Biochemist: The starting design is an antibody Fv against a lipoyl-binding domain-containing protein from Afipia felis.

The target sequence: MTDLIVQPDLWITRMLPEGIIEKWLVADGATVASDDPVVDLRIENQLRRLKSPSPGRLTIYARPNSIVEPGTVIGRVDAP

The starting Fv: VH: QVQLQQSDAELVKPGASVKISCKASGYNSLLQYLHWAKQKPEQGLEWIGYILPIPGETKYNEKFKGKATLTADKSSSTAYMQLNSLTSEDSAVYFCKRAYFGHWGQGTTLTVSS VL: DIQMTQSPASLSVSVGETVTITCRASENIDNWLAWYQQKQGKSPQLLVYAADKLADGVPSRFSGSGSGTQYSLKINSLQSEDFGSYYCQHESPTTFTFGGGTRLEIK

A model of the two together, with the target as the first chain:
């Protein structure tokens, strides 16, 4: 299994370390391949698209419009 | 502002158990790894384990399996570490730490004395 | 598991001197490296994150550098408040990997 973690390097500045789940691009429980786009985040007023880190089944932890910070685990991908 | 507030210092007898708390505020602590560490006087930091409250995952340093138990109360954003069967070797300062941004609890001093 | 080897273990220096502390990782850690200062009786305080970025409120006499497996903390013109212990840490959400520490003492 592999965590889908909001990495600290998504922020250019330290003044606004919060982001928002804009939209999930796949459903909770979906089967995904490595590098499939899975979620859009709004960070520093920029859209950041995250990709699946591994193939498997995605479990979503953070709902749309949830506030995220560096280190937030927003989902997990379990190997087939 | 991010804060990790730990419970007060403990003085206990050998063989007892103790439960140290770490209350998180100012961030979404339920979705982040929280680490626990031990530090004896003038020594380095020794990892005990972590908890991720959602989905409820724990992992322990093999040295602390059976010694430490990590739990969390999601409704109060408070994590706990229970230490069992205490000996003088357990006397130390114990810290909780957020995975990123260098946020630490203030430390809880445990003294095990006969 | 990644190992962090920190040197020196202790250092005795005078106010005004320049100090360099080093940290070696057992494998490439891609600048996911933090430096902490710890005063006696207190929790560690972040100095540097991402290998070379100064934390808010940290004096500019502190600087971090390095890449790959080799990293350094430099303290220019030591002040009396800089004495204490220093630790490097591999930044990772699932690991807690610290160097053995460096005790910086007044000569």
């Amino acid at each position: 299994m592999t965590d889908l973690i909001v990495q600290p390097d998504l922020w250019i500045t330290r003044m606004l370390p919060e982001g928002i789940i804009e939209k999930w691009l796949v459903a909770d429980g979906a089967t995904v391949a490595s590098d499939d786009p899975v979620v859009d985040l709004r960070i520093e007023n920029q859209l950041r698209r995250l990709k699946s880190p591994s193939p498997g089944r995605l479990t979503i932890y953070a709902r749309p419009n949830s506030i995220v910070e560096p280190g937030t685990v927003i989902g997990r991908v379990d190997a087939p | 502002q991010v804060q990790l507030q730990q419970s007060d210092a403990e003085l206990v007898k050998p063989g007892a158990s103790v439960k140290i708390s770490c209350k998180a505020s100012g961030y979404n602590s339920l979705l982040q790894y929280l680490h626990w560490a031990k530090q004896k006087p003038e020594q380095g930091l020794e990892w005990i384990g972590y908890i991720l409250p959602i989905p409820g995952e724990t992992k322990y340093n093999e040295k602390f399996k059976g010694k430490a138990t990590l739990t969390a109360d999601k409704s109060s954003s408070t994590a706990y570490m229970q230490l069992n069967s205490l000996t003088s070797e357990d006397s130390a300062v114990y810290f909780c730490k957020r995975a990123y941004f260098g946020h630490w609890g203030q430390g809880t001093t445990l003294t095990v004395s006969s | 598991d990644i190992q962090m080897t920190q040197s020196p273990a202790s250092l005795s220096v005078s106010v005004g001197e320049t100090v360099t502390i080093t940290c070696r990782a057992s494998e490439n850690i891609d600048n996911w490296l933090a430096w902490y200062q710890q005063k006696q009786g207190k929790s560690p305080q972040l100095l540097v994150y991402a290998a070379d970025k100064l934390a808010d409120g940290v004096p500019s006499r502190f600087s971090g550098s390095g890449s790959g497996t080799q990293y350094s903390l430099k303290i220019n013109s030591l002040q009396s408040e800089d004495f204490g212990s220093y630790y490097c840490q591999h930044e990772s959400p699932t690991t807690f990997t610290f160097g053995g520490g460096t005790r910086l003492e007044i000569k």

How does it sit on the target?

Structural biologist: Every structure and binding outcome here is a computed prediction, untested by experiment. Binder residues carry H: or L: for the heavy or light chain, target residues have no prefix, and numbering is sequential along each chain.

In CDR-H1, H:L31 pairs backbones with V73, H:Q32 lies along E69 to T72, and H:Y33 hydrogen-bonds to D3 and R76. CDR-H2 covers Y61 and V73, with a salt bridge from H:E57 to R76. CDR-H3 meets Q7, P8, R14, P70 and G71, while the light chain touches I5, P8, D9 and R14.

Biochemist: That is our first parent sequence. What does H:F101->M do to it?

Structural biologist: Predicted affinity is much higher, and the mutation enters the parent sequence. The CDR-H3 phenylalanine rests against R14 and P70; methionine keeps both and also reaches P17. A flexible nonpolar chain probably follows this surface better than a rigid ring.

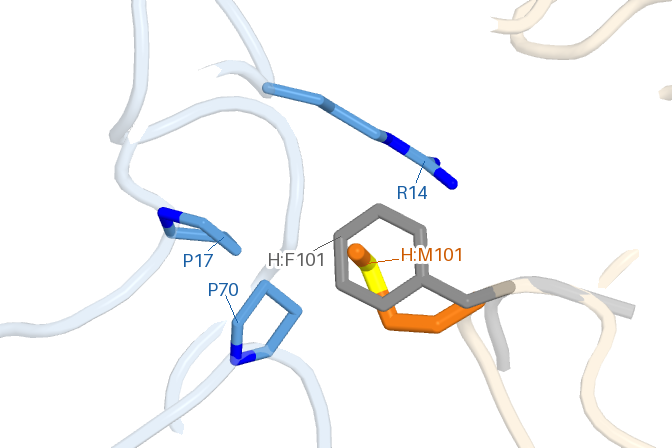
H:F101->M, with the old side chain in gray, the new one in orange, and target residues R14, P17 and P70 in blue. Dashes in these pictures mark polar contacts in a single prediction; only those that persist from model to model count as bonds in the text.

Biochemist: What about L:Y49->F, in the light-chain framework?

Structural biologist: Predicted affinity is about the same, so the parent sequence keeps tyrosine. Either ring lies against R14, which suggests that the hydroxyl adds little.

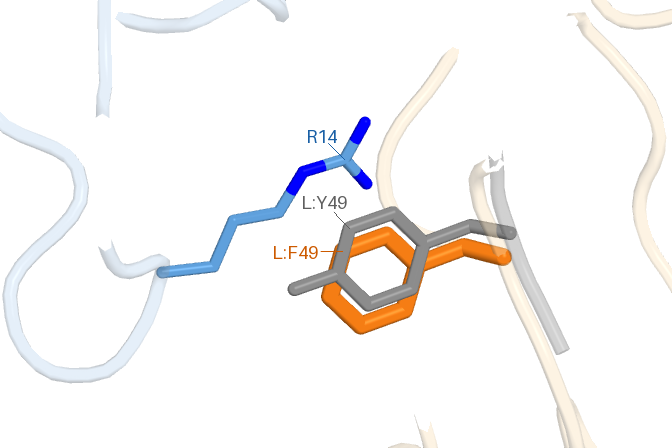
L:Y49->F beside target residue R14.

Biochemist: And H:Q32->H, in CDR-H1?

Structural biologist: It gives lower predicted affinity and is not kept. Glutamine hydrogen-bonds to E69, T72 and the P70 backbone. Histidine bonds to E69 and the I67 backbone, and the binder shifts on the target. H:R98 gains a salt bridge to E69 and H:Y100 finds extra packing, but H:L31 loses its backbone bond to V73 and H:Y33 its bond to D3. Those losses seem to outweigh the gains.

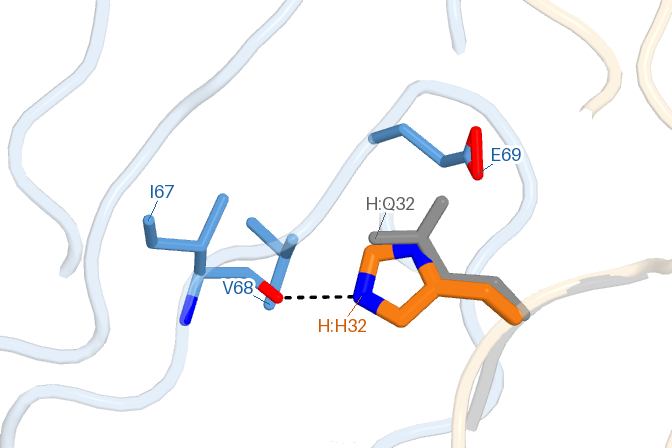
H:Q32->H near target residues I67, V68 and E69, with the old binder overlaid on the new pose.

Biochemist: How does H:Y100->P fare in CDR-H3?

Structural biologist: Predicted affinity is far lower, so tyrosine stays. It hydrogen-bonds to Q7 and spreads over P8, P70 and G71, whereas proline reaches only G71. Neighboring H:M101 also loses P70. Proline likely leaves this patch uncovered and may constrain the loop unfavorably.

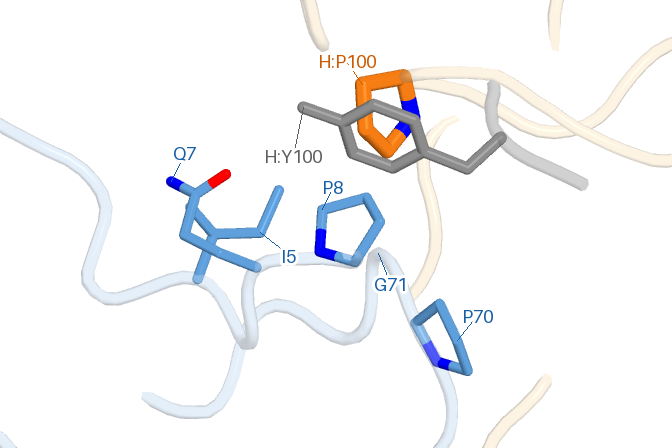
H:Y100->P with target residues Q7, P8, P70 and G71.

Biochemist: What happens with H:L31->P, in CDR-H1?

Structural biologist: This trial comes out lower in predicted affinity, and leucine is retained. The backbone hydrogen bond to V73 survives, but leucine's packing against Y61, A62 and T72 disappears, as does the bond from H:Q32 to T72. New contacts nearby apparently cannot replace that nonpolar side chain.

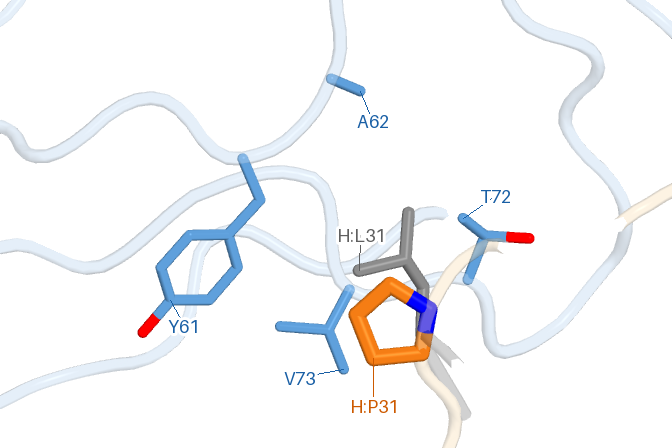
H:L31->P among target residues Y61, A62, T72 and V73.

Biochemist: And L:P93->W, in CDR-L3?

Structural biologist: Predicted affinity is much lower, and the mutation is dropped. Proline sits against I5. With tryptophan, the binder cannot be placed reliably, so its contacts are unknown. The large ring may not fit, but that is a guess.

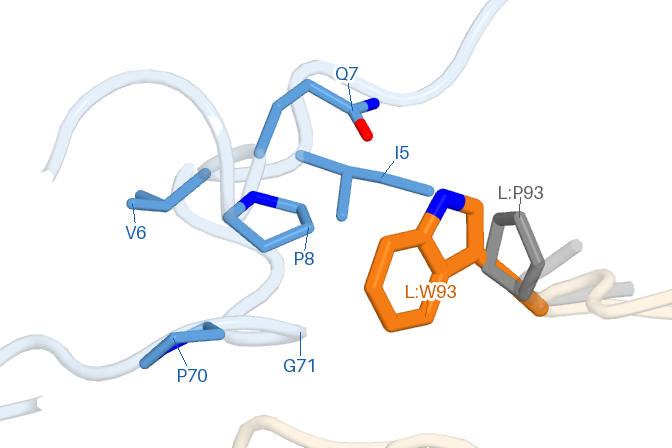
L:P93->W with target residues I5 to P8, P70 and G71.

Biochemist: What does H:P55->V do in CDR-H2?

Structural biologist: With valine, predicted affinity is higher, and it joins H:M101 in the parent sequence. Both proline and valine lean on Y61, so the local contact doesn't explain the gain. Elsewhere, H:R98 forms a salt bridge with E69 and L:Y49 meets L16. Removing proline's constraint may let the binder settle better, though that salt bridge also appears in variants that fare worse.

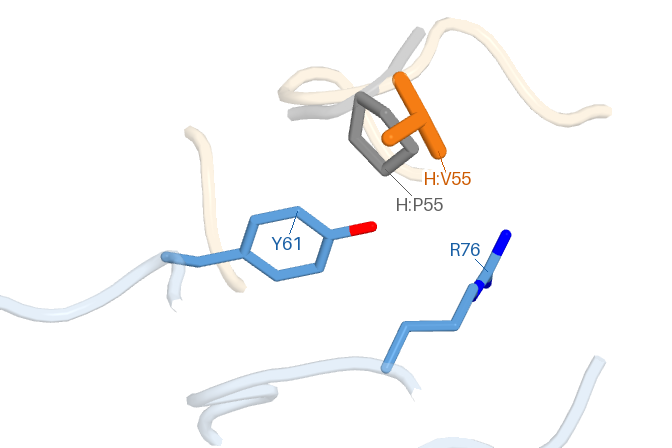
H:P55->V beside target residues Y61 and R76.

Biochemist: How does H:Q32->H behave in this parent sequence?

Structural biologist: This time predicted affinity is higher, and histidine is carried forward. Here glutamine hydrogen-bonds to E69 and touches G71. Histidine lies against G71 and T72 and hydrogen-bonds to T72, without the earlier shift in pose. Its compact polar ring seems to suit that stretch. The two parent sequences differ only at H:55, so the mutation's predicted effect depends on a residue in another loop.

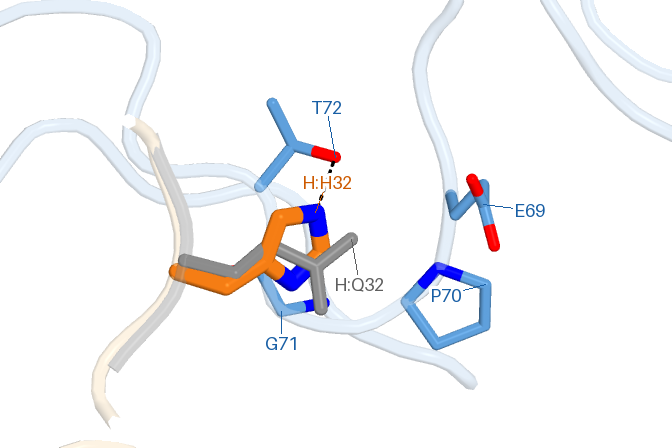
H:Q32->H along target residues E69, P70, G71 and T72.

Biochemist: What about its neighbor, with H:Y33->F?

Structural biologist: Predicted affinity is lower, so the parent sequence stands. Tyrosine hydrogen-bonds to D3 and R76 while resting against D3 and V73. Phenylalanine lacks the hydroxyl and keeps only V73. H:E57 also ends up near D3, placing negative charges together. The hydroxyl appears to be what matches this ring to a charged patch.

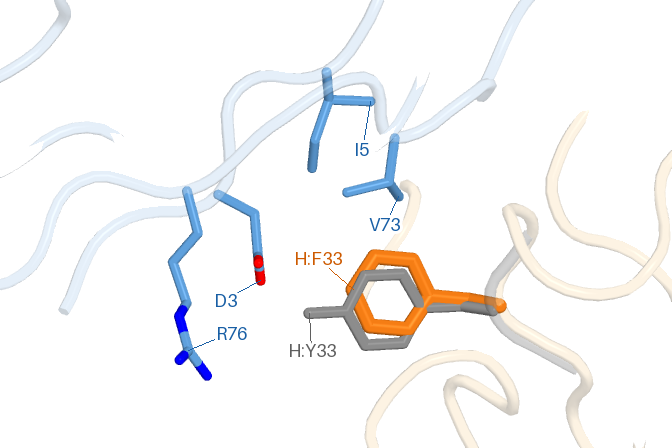
H:Y33->F with target residues D3, I5, V73 and R76.

Biochemist: And H:Y33->G?

Structural biologist: Far lower predicted affinity rules it out. Glycine has no lasting contact with the target, giving up V73 as well as D3 and R76, and H:E57 again sits near D3. Comparison with phenylalanine suggests that the ring and the hydroxyl each contribute.

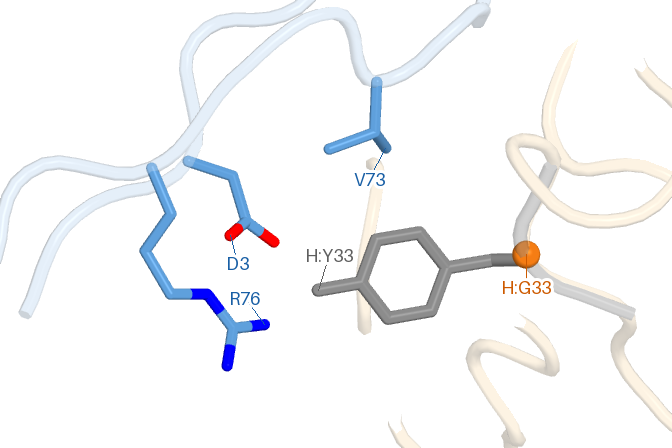
H:Y33->G with target residues D3, V73 and R76.

Biochemist: What does L:Y49->F do in the current parent sequence?

Structural biologist: It again leaves predicted affinity essentially unchanged and is not adopted. Tyrosine now only grazes T13 and R14, and phenylalanine makes no consistent contact. The position looks peripheral.

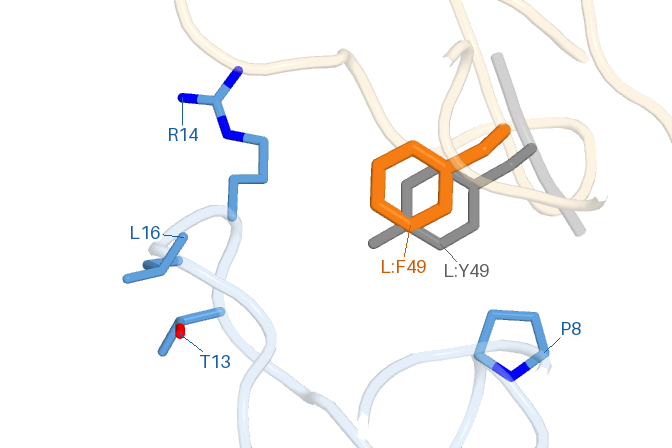
L:Y49->F with target residues P8, T13, R14 and L16.

Biochemist: Back in CDR-H3, how does H:M101->Y turn out?

Structural biologist: Predicted affinity is much lower, and methionine remains. In this parent sequence methionine rests on P70, and so does tyrosine, so the contacts don't account for the drop. Since phenylalanine also trails methionine, I infer that aromatic rings fit this spot poorly.

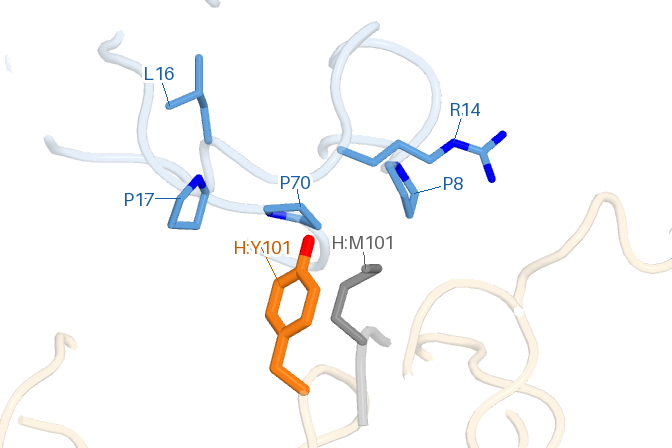
H:M101->Y among target residues P8, R14, L16, P17 and P70.

Biochemist: What about H:I54->R, in CDR-H2?

Structural biologist: Arginine brings far lower predicted affinity and is set aside. Both side chains touch Y61, but arginine also puts a positive charge close to R76. Repulsion is the likely cost, which uncharged isoleucine avoids.

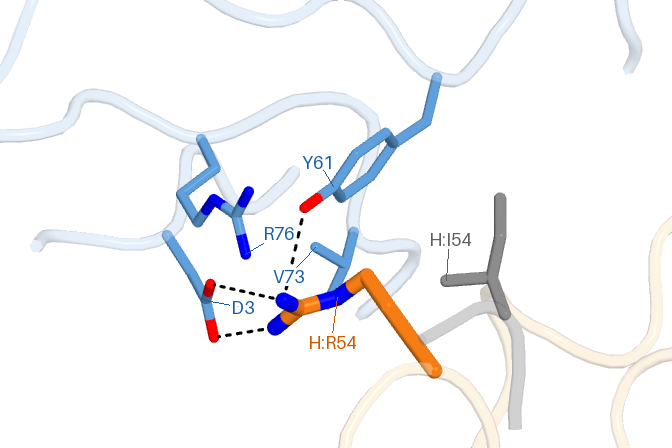
H:I54->R near target residues D3, Y61, V73 and R76.

Biochemist: And H:H32->W, in CDR-H1?

Structural biologist: Predicted affinity is sharply lower, so histidine stays. Tryptophan still covers G71 and T72 and adds E69, but it exchanges the hydrogen bond to T72 for one to the G71 backbone. The T72 bond may matter, or the bigger ring may fit awkwardly despite touching more of the target.

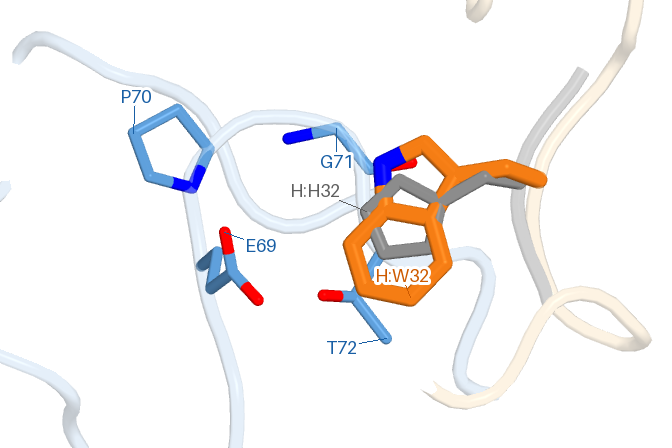
H:H32->W along target residues E69, P70, G71 and T72.

Biochemist: What comes of H:M101->R, in CDR-H3?

Structural biologist: The result is much lower predicted affinity, leaving the parent sequence as it is. Methionine's contact with P70 goes, and arginine merely brushes L16. Farther off, H:Y33 loses its packing against D3 and its bond to R76, and H:E57 approaches D3. A charged group probably suits the nonpolar P70 ring poorly, and the disturbance seems to spread across the interface.

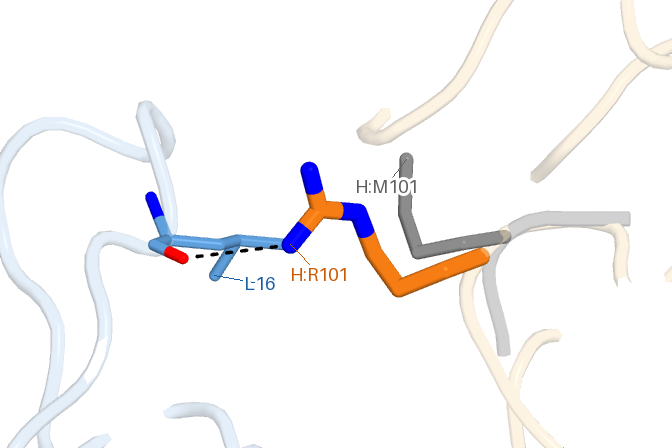
H:M101->R near target residue L16, with the old binder overlaid on the new pose.

Biochemist: How about H:H32->S, in CDR-H1?

Structural biologist: Predicted affinity is far lower, and serine is not taken up. Where histidine presses against G71 and T72 and hydrogen-bonds to T72, serine hardly reaches either. It is polar, but apparently too short.

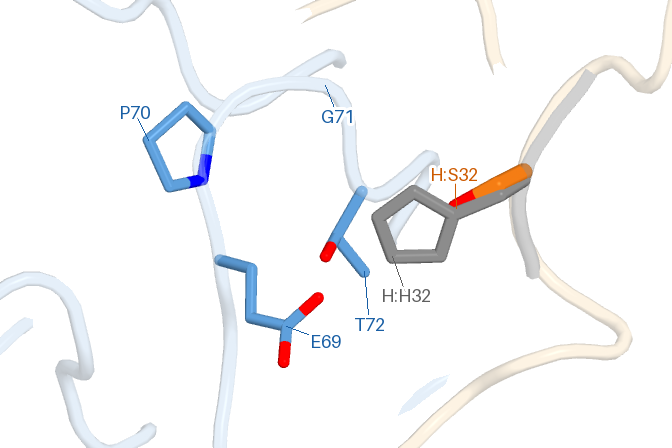
H:H32->S along target residues E69, P70, G71 and T72.

Biochemist: Which design is best overall?

Structural biologist: The one with H:F101->M + H:P55->V + H:Q32->H. Its predicted affinity is much higher than the starting design's, and its interface is modelled with confidence.

Its sequence: VH: QVQLQQSDAELVKPGASVKISCKASGYNSLLHYLHWAKQKPEQGLEWIGYILPIVGETKYNEKFKGKATLTADKSSSTAYMQLNSLTSEDSAVYFCKRAYMGHWGQGTTLTVSS VL: DIQMTQSPASLSVSVGETVTITCRASENIDNWLAWYQQKQGKSPQLLVYAADKLADGVPSRFSGSGSGTQYSLKINSLQSEDFGSYYCQHESPTTFTFGGGTRLEIK

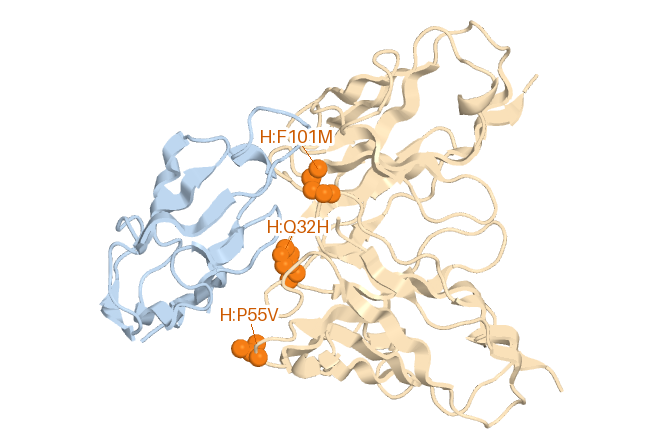
The whole final complex, with the target in pale blue, the binder in pale orange, and the side chains changed from the start as orange spheres.

Biochemist: So what does this target want from a binder?

Structural biologist: The predictions favor an interface led by the heavy chain, with close packing along P70 to V73 and polar partners for the charges around it. They favor tyrosine at H:33 to span D3, V73 and R76, tyrosine at H:100 over P8, P70 and G71, and flexible, nonpolar methionine at H:101 against P70. Around Y61 they favor the aliphatic H:L31, H:I54 and H:V55. At H:32 they prefer histidine, a medium-sized ring that bonds to T72, although it beats glutamine only with H:V55 present.

The final model also has salt bridges from H:E57 to R76 and from H:R98 to E69, and L:W32 against P8 and D9, though no trial mutates those positions. The hydroxyl of L:Y49 appears dispensable.

The predictions disfavor proline at H:31, H:55 or H:100, arginine at H:54 or H:101, aromatic rings at H:101, and tryptophan at L:93. They also argue against trimming H:Y33 or making H:32 much larger or smaller.